Engineer: The target is mouse Josephin-2: MSQAPEARPSPPSVYHERQRLELCAVHALNNVLQEQLFSQEAADEICKRLAPDSRLNPHRSLLGTGNYDVNVIMAALQGLGLAAVWWDRRRPLSQLALPQVLGLILNLPSPVSLGLLSLPLRRRHWVALRQVDGIYYNLDSKLRAPEALGDEDGVRTFLAAALAQGLCEVLLVVTKEVEEAGCWLNTS

The starting nanobody is: QLQLVESGGGLVQAGGSMRLSCAASGTINDFYMGWHRQAPGKQRELVAKIFLLASNYDDSVKGRFTISRDNTKNTVYLQMNSLKVEDTAVYYCAARDIRNVRKIYWGQGTQVTVSS

The predicted pose of the binder on its target:
């Protein structure tokens, strides 16, 4: 084989981490970035920096519940030199300039079951969405494989459905340049 | 398009050290940068990668190799210590734009030969 770099055809083109534990925030970060950049250890280090008083209050549920909250996700992105922008759910999704975002991280309710009983409780779950080679994918770590959403209309349809069900929050992952320019929003 | 030029390869005795350099023709801030190697008859494998403040290593080189970058020179380095004969390979610099992860830019490669 005299060809130096891999050109094509190539095997799996979409990086997707599957969750086996309650590390969905770490998986969402890696899936949206399409690279294994964060581990549980890295996320824990971020948690320590966000709560530098280590007097060990074991009852602080926001950072110690076994899931990482949005502050950890935003700090991780900021530490890389990226930015995160909350999408205002009151805006029509046509105003979302999808080509300007690297990806999206959604916070969704997830059902809780105990044996045969479906509990009236919802657990929060982090899900990455991102375009790879012209196709948007649902990269939810609970899925066995990436789910193709199609083009921009496909992802807008997915987002509209998720937002319509309530308790859905959308975080846009962008570069610092895009954040400062505000060009993730179609206003011009 | 981004061009990558490796340098620093050559012949070294086992236990020795060597530093590879990869000079990029433009800013690499938004690129995943990495070093891969290909030994004769083997598939190309990732050795180390770096993006902004994060770096990762293949298990076979942890503790011996260090990847780093100099943003003022748009250059990525691979410091290789405690070299072994099995580290003999052509080493390639690779770059992937975070916005277009399917596009991989490769250098021409630099030969590293470790003699016993």
């Amino acid at each position: 084989m005299s060809q130096a770099p891999e050109a094509r055809p190539s095997p799996p083109s979409v990086y997707h981490e599957r969750q086996r534990l309650e590390l969905c925030a770490v998986h969402a970060l890696n899936n949206v970035l399409q690279e294994q950049l964060f581990s549980q250890e890295a996320a824990d280090e971020i948690c320590k920096r966000l709560a530098p008083d280590s007097r060990l209050n074991p009852h602080r549920s926001l950072l110690g519940t076994g899931n990482y909250d949005v502050n950890v996700i935003m700090a991780a992105l900021q530490g890389l030199g990226l930015a995160a922008v909350w999408w205002d759910r009151r805006r029509p999704l046509s105003q979302l300039a999808l080509p300007q975002v690297l990806g999206l991280i959604l916070n969704l309710p997830s059902p809780v079951s105990l044996g045969l009983l479906s509990l009236p409780l919802r657990r929060r779950h982090w899900v990455a969405l991102r375009q790879v080679d012209g196709i948007y994918y649902n990269l939810d770590s609970k899925l066995r494989a990436p789910e193709a959403l199609g083009d921009e209309d496909g992802v807008r349809t997915f987002l509209a459905a998720a937002l319509a069900q309530g308790l859905c929050e959308v975080l846009l992952v962008v570069t610092k340049e895009v954040e400062e320019a505000g060009c993730w929003l179609n206003t011009s | 398009q981004l061009q990558l030029v490796e340098s620093g390869g050559g012949l070294v005795q086992a236990g020795g050290s060597m530093r590879l350099s990869c000079a990029a023709s433009g800013t690499i801030n938004d690129f995943y940068m990495g070093w891969h190697r290909q030994a004769p008859g083997k598939q190309r494998e990732l050795v180390a990668k770096i993006f902004l403040l994060a770096s990762n290593y293949d298990d076979s080189v942890k503790g011996r190799f260090t990847i780093s970058r100099d943003n003022t020179k748009n250059t990525v380095y691979l410091q290789m210590n405690s070299l072994k004969v099995e580290d003999t390979a052509v080493y390639y610099c690779a770059a992937r734009d975070i916005r277009n992860v399917r596009k991989i830019y490769w250098g021409q490669g630099t030969q590293v030969t470790v003699s016993s």

Analyst: Every structure and binding effect discussed here is a computational prediction, not a measurement.

Engineer: Numbering each chain sequentially, what happens when binder Lys49 goes to Tyr and Arg102 to Asn?

Analyst: Predicted affinity decreases sharply. Lys49 in CDR2 and Arg102 in CDR3 form salt bridges with target Glu35 and Asp133, respectively. Neutral replacements cannot, which may be why the mutant has no reliable placement. The starting design remains the parent sequence.

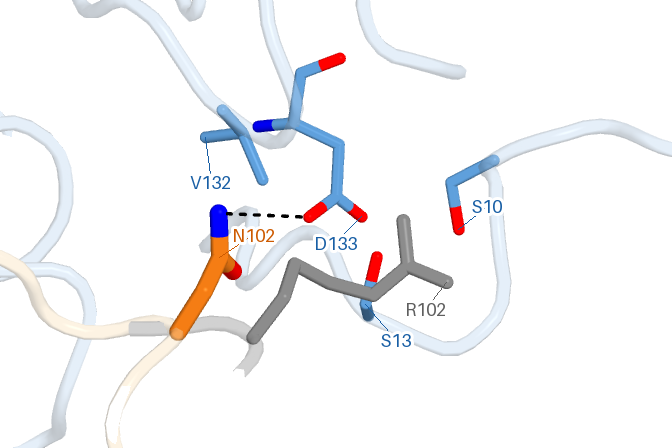
Arg102 to Asn, with the old side chain gray, the new one orange, and target residues including Ser13, Val132 and Asp133 blue. The close-ups each come from a single predicted structure, whose polar contacts are dashed; the description keeps to bonds found in a majority of the models.

Engineer: What about Tyr32 to Ile, Lys49 to Arg and Arg99 to His in the binder?

Analyst: These are expected to hurt badly. In the parent sequence, Tyr32 hydrogen-bonds to the backbone of target Leu33, Lys49 pairs with target Glu35, and Arg99 rests on target Leu102. The mutant's binding mode is uncertain, and no single mutation can be blamed.

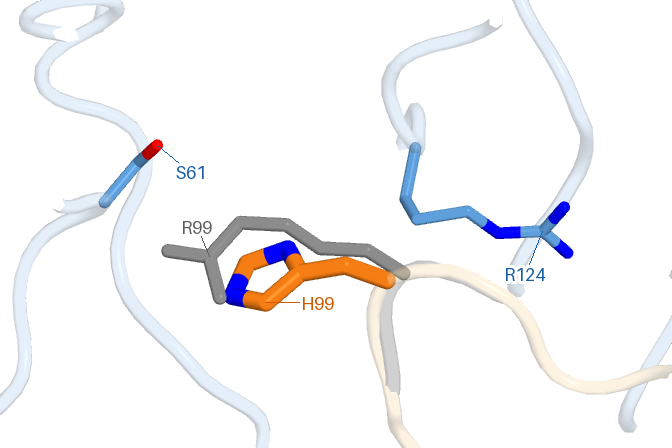
Arg99 to His, with the old binder laid onto the new pose, beside target Ser61 and Arg124.

Engineer: And Tyr32 to Phe, Leu53 to Glu and Arg99 to Trp?

Analyst: Predicted affinity increases slightly, making this the parent sequence. Phe32 loses the hydrogen bond but lies against target Leu33, Glu35 and Leu37, while Glu53 reaches target Leu80. Trp99 covers target Gln100 and Val101 as well as Leu102, so its broad ring plausibly contributes.

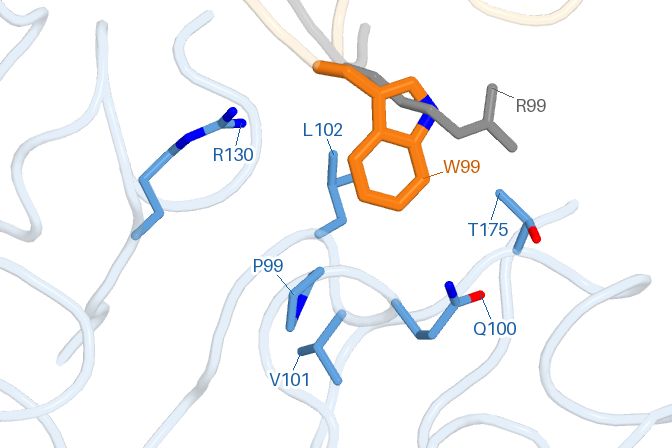
Arg99 to Trp beside target Gln100, Val101 and Leu102.

Engineer: How do Glu53 to Met, Trp99 to Tyr and Asn100 to Tyr fare?

Analyst: They are expected to hurt, and are dropped. They replace the side chains contacting target Leu80 and Gln100 through Leu102, and enlarge one that only grazes target Asp133. No dependable arrangement emerges to show which matters.

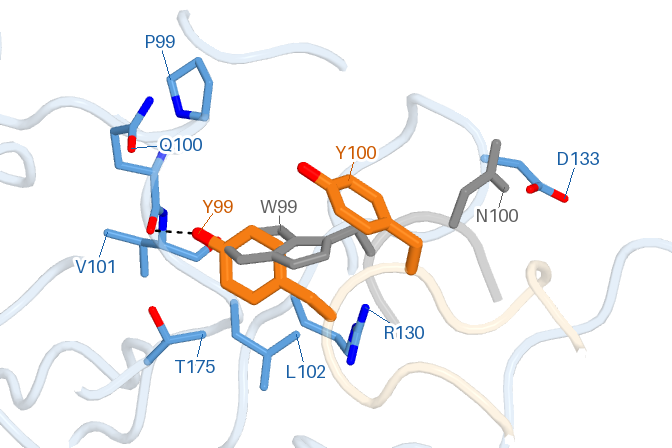
Trp99 to Tyr and Asn100 to Tyr near target Gln100, Leu102 and Asp133.

Engineer: Suppose the binder takes Phe32 to Trp, Trp99 to Lys and Val101 to Trp.

Analyst: Predicted affinity decreases greatly, and the complex is poorly defined. Lys99 lacks the ring that covers target Leu102, while the new tryptophans might crowd target Glu35 and Gln34, which the smaller residues contact.

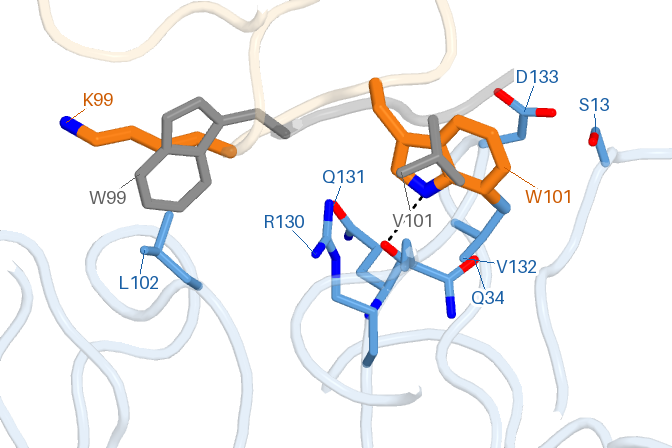
Binder Val101 to Trp and Trp99 to Lys near target Gln34, Leu102 and Val132.

Engineer: What does Trp99 to Leu do alone?

Analyst: It is expected to hurt severely, leaving no credible placement. Hydrophobicity alone apparently cannot replace the indole's contact with target Gln100, Val101 and Leu102. Lost contact is an incomplete explanation, though, since the starting design docks with arginine here.

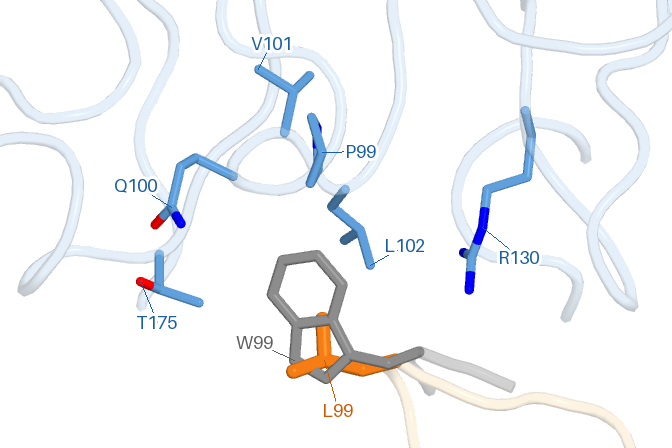
Trp99 to Leu beside target Gln100, Val101 and Leu102.

Engineer: What about Phe32 to Tyr, Asn56 to Val and Asp97 to Asn?

Analyst: A slight increase in predicted affinity makes this the parent sequence. Tyr32 regains its hydrogen bond to the backbone of target Leu33. Val56 only skims target Gln36 and Leu37, as asparagine does, and binder position 97 still has no lasting contact. The binder also shifts, so the hydrogen bond is only one possible cause.

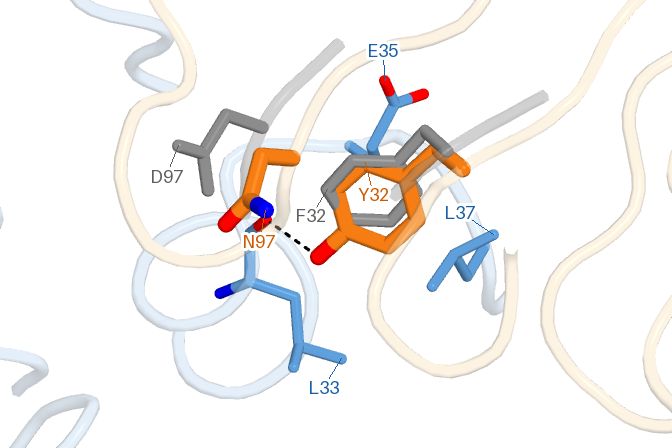
Phe32 to Tyr and Asp97 to Asn, with target Leu33, Glu35 and Leu37.

Engineer: And binder Phe51 to Ile, Trp99 to Val and Val101 to Trp?

Analyst: Predicted affinity decreases. The binder shifts, and its residue 51 moves from target Leu80 and Leu82 to Glu35 and Leu37. Trp101 gains a backbone hydrogen bond with target Asp133, but Val99 covers less than tryptophan, and binder Arg96 loses its salt bridge to target Glu35. The losses seem to outweigh the gains.

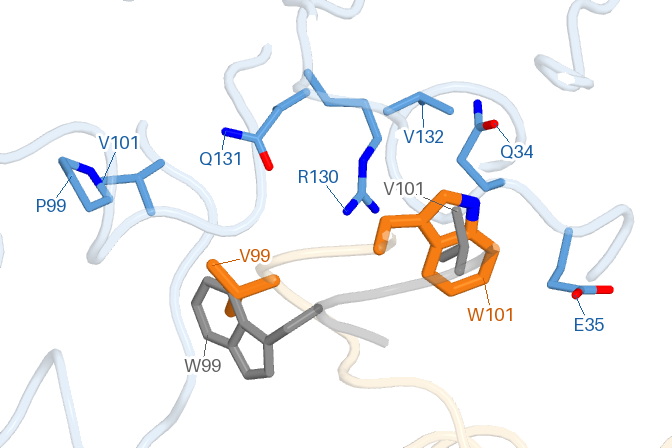
Binder Trp99 to Val and Val101 to Trp near target Gln34, Arg130 and Val132.

Engineer: What follows from Ile98 to Gln with Arg102 to Asn?

Analyst: The pair is expected to hurt greatly. Ile98 sits against target Leu102, its backbone hydrogen-bonded to target Arg130, and Arg102 pairs with target Asp133. Removing both a hydrophobic side chain and a charge may explain why the mutant cannot be placed reliably.

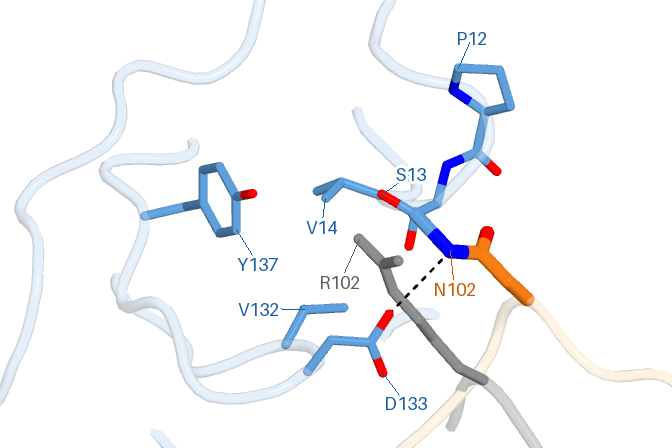
Arg102 to Asn beside target Ser13, Val132 and Asp133.

Engineer: And Lys49 to Tyr by itself?

Analyst: Predicted affinity decreases steeply, with no trustworthy binding mode. Lys49 makes a salt bridge with target Glu35 and a hydrogen bond to the backbone of target Gln36. This isolated mutation suggests that a neutral ring cannot stand in for the flexible, charged side chain.

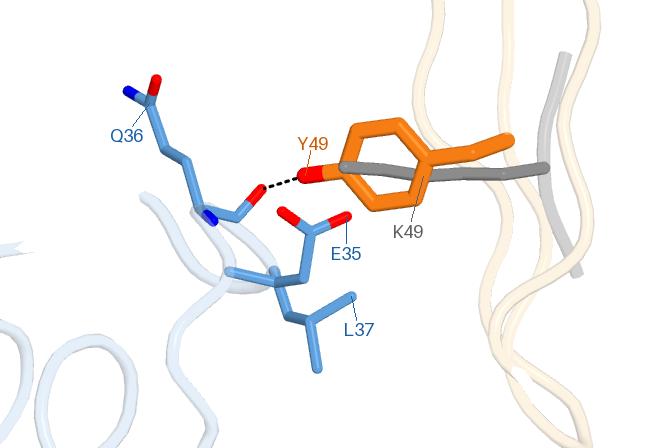
Lys49 to Tyr beside target Glu35, Gln36 and Leu37.

Engineer: How about Phe31 to Tyr and Arg96 to Lys?

Analyst: They are expected to help slightly, and both enter the parent sequence. Lys96 keeps arginine's salt bridge to target Glu35 and hydrogen bond to the backbone of target Gln34. Neither ring at binder position 31 steadily touches the target, so the contacts offer no clear explanation.

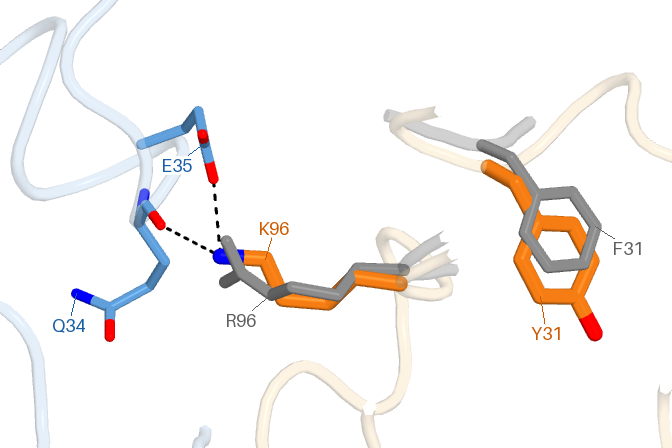
Arg96 to Lys and Phe31 to Tyr, with target Gln34 and Glu35.

Engineer: What of Lys96 to Arg, Asn97 to Asp and Trp99 to Arg?

Analyst: This mutant's predicted affinity decreases. Arg96 retains the salt bridge but not the hydrogen bond, and Asp97 makes no stable contact. Arg99 hydrogen-bonds to the backbone of target Pro99 but gives up target Gln100 and Val101, possibly a poor trade.

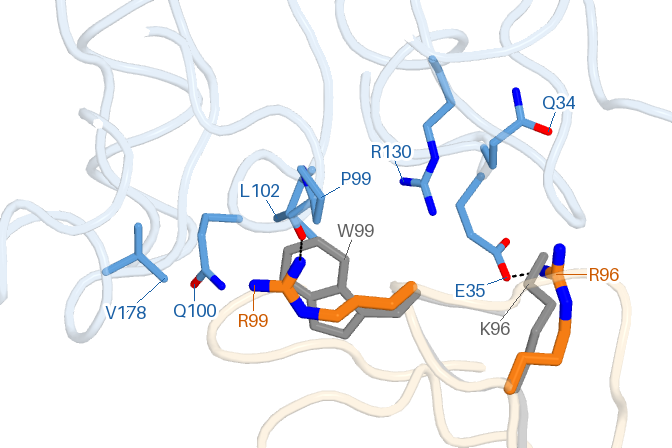
Trp99 to Arg and Lys96 to Arg near target Glu35, Pro99 and Leu102.

Engineer: And Glu53 to Val, Val56 to Asn and Trp99 to Gly?

Analyst: Together they are expected to hurt. Binder positions 53 and 56 are marginal contacts before and after. Gly99 has no side chain to cover target Gln100 through Leu102, making it the likeliest cause, though binder Lys96 also loses its hydrogen bond.

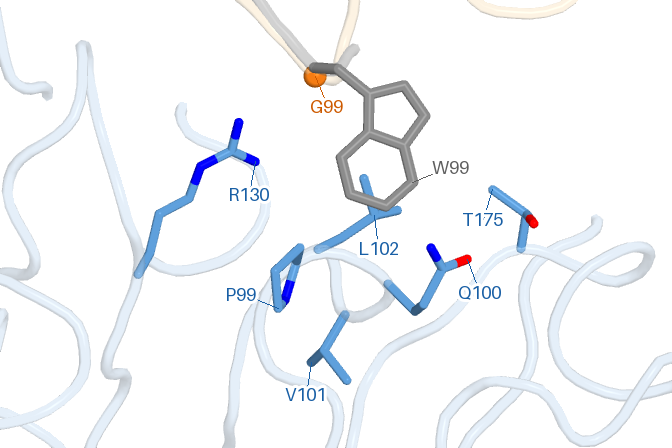
Trp99 to Gly beside target Gln100, Val101 and Leu102.

Engineer: What does Ala54 to Tyr do?

Analyst: Predicted affinity increases, and the mutant becomes the parent sequence. Alanine scarcely reaches target Leu80, whereas tyrosine nestles against target Leu37, Phe38 and Leu80 and hydrogen-bonds to the Leu37 backbone. A ring with a polar tip seems well suited to this hydrophobic patch.

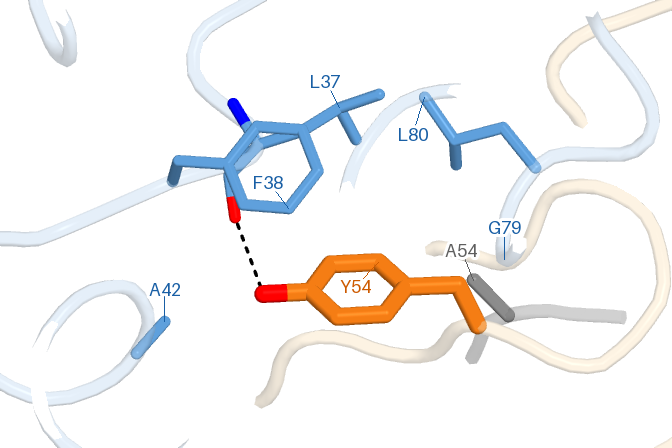
Ala54 to Tyr beside target Leu37, Phe38 and Leu80.

Engineer: What about Leu52 to Gly, Ser55 to Ala and Lys96 to Arg?

Analyst: These are expected to help, and all join the parent sequence. Gly52 largely gives up leucine's contact with target Leu80 and Gly81, residue 55 stays unengaged, and Arg96 keeps lysine's interactions. Binder Phe51 gains contact with target Leu82, perhaps because glycine lets the loop adjust, but the cause is unclear.

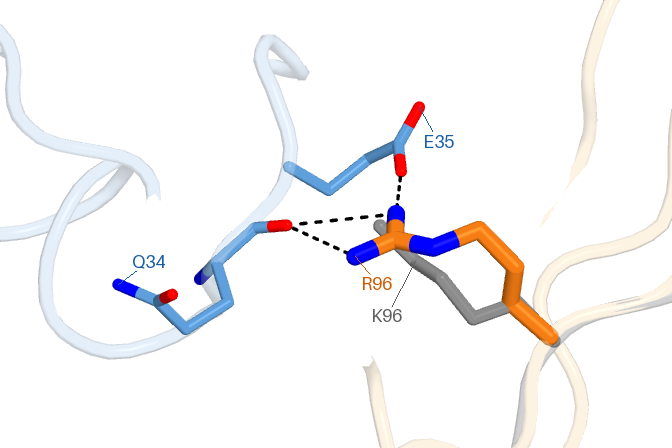
Lys96 to Arg beside target Gln34 and Glu35.

Engineer: Suppose Tyr54 goes to Ala and Trp99 to Arg.

Analyst: That decreases predicted affinity. The binder shifts, and Ala54 touches target Leu37 without the hydrogen bond or the contacts with target Phe38 and Leu80. Arg99 merely brushes the surface tryptophan covers. Both lost rings probably matter.

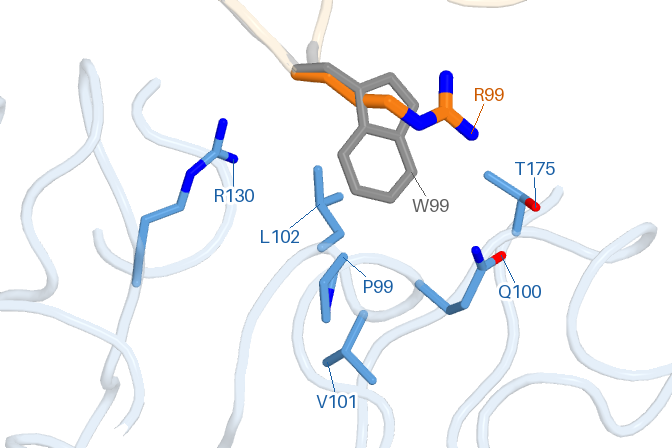
Trp99 to Arg near target Gln100, Leu102 and Arg130.

Engineer: How do binder Phe51 to Val, Val101 to Asn and Arg102 to Lys fare?

Analyst: There is a large decrease in predicted affinity. Asn101 adds hydrogen bonds to target Ser13, Gln34 and Arg130, and Lys102 keeps the salt bridge to target Asp133. However, Lys102 loses target Ser13 and Val132, Val51 loses target Leu82, and the binder shifts, taking Tyr54 off target Leu37. The added hydrogen bonds apparently cannot compensate.

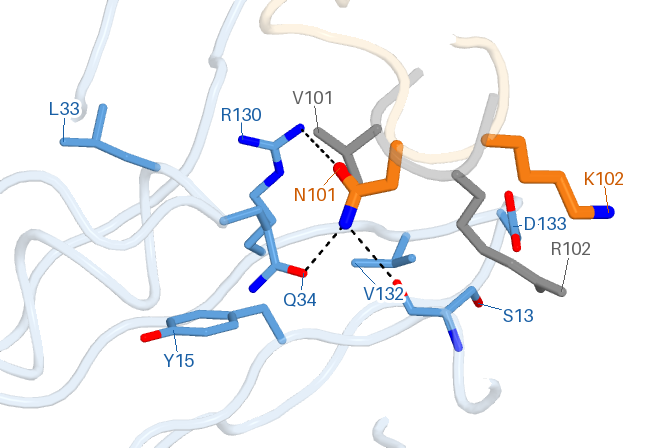
Binder Val101 to Asn and Arg102 to Lys near target Ser13, Gln34, Arg130 and Asp133.

Engineer: And Phe51 to Val, Tyr54 to Leu and Arg102 to Trp?

Analyst: They are expected to hurt badly, so the parent sequence stands. Val51 trades target Leu82 for Leu37. Leu54 still touches target Phe38 and Leu80 but lacks the hydrogen bond, and Trp102 meets target Asp133 without a salt bridge. Nonpolar contact alone seems insufficient, although the effects cannot be separated.

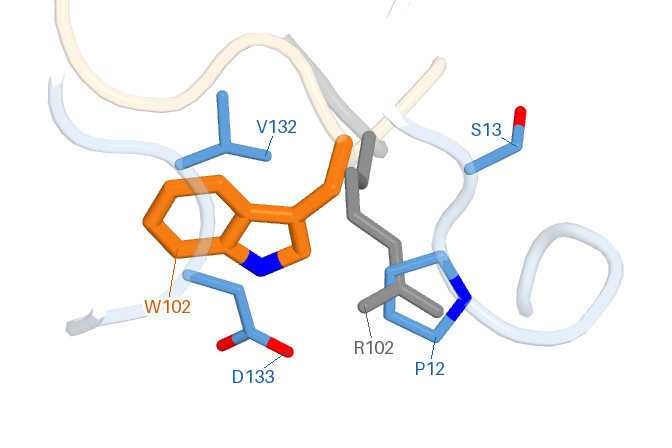
Arg102 to Trp beside target Pro12, Val132 and Asp133.

Engineer: Which design comes out best?

Analyst: The one carrying Phe31 to Tyr, Leu52 to Gly, Leu53 to Glu, Ala54 to Tyr, Ser55 to Ala, Asn56 to Val, Asp97 to Asn and Arg99 to Trp. Its predicted affinity increases greatly over the start, and its interface is modelled with confidence.

Its sequence is: QLQLVESGGGLVQAGGSMRLSCAASGTINDYYMGWHRQAPGKQRELVAKIFGEYAVYDDSVKGRFTISRDNTKNTVYLQMNSLKVEDTAVYYCAARNIWNVRKIYWGQGTQVTVSS

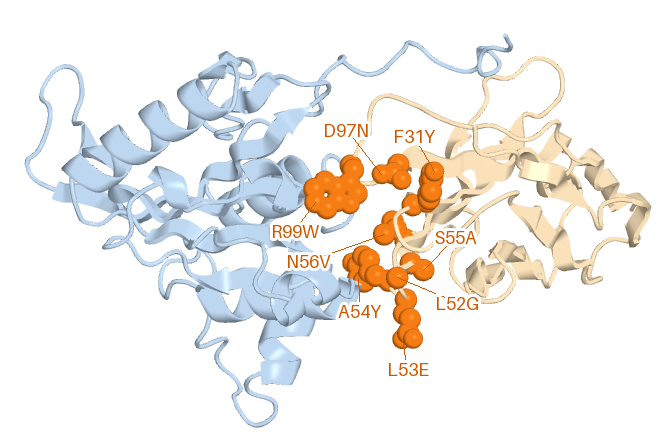
The whole final complex, with the target pale blue, the binder pale orange, and side chains that differ from the start as orange spheres.

Engineer: What does this target want from a binder?

Analyst: The predictions favor positive charges facing its acidic loop residues: binder Lys49 and Arg96 at target Glu35, and binder Arg102 at target Asp133. Lysine also serves at position 96.

They also favor aromatic rings: binder Trp99 across target Gln100 through Leu102, Phe51 on target Leu80 and Leu82, and Tyr54 against target Leu37, Phe38 and Leu80. Binder Tyr54 and Tyr32 add hydrogen bonds to the target backbone, while binder Ile98 and Val101 supply smaller hydrophobic contacts with target Leu102 and Val132.

The clearest evidence concerns binder Lys49, Tyr54 and Trp99, each isolated by a single mutation; the rest is inferred from combinations. The predictions argue against neutralizing the salt bridges, shrinking the rings at 51, 54 and 99, placing tryptophan at binder position 101, or accepting new hydrogen bonds at the cost of established packing.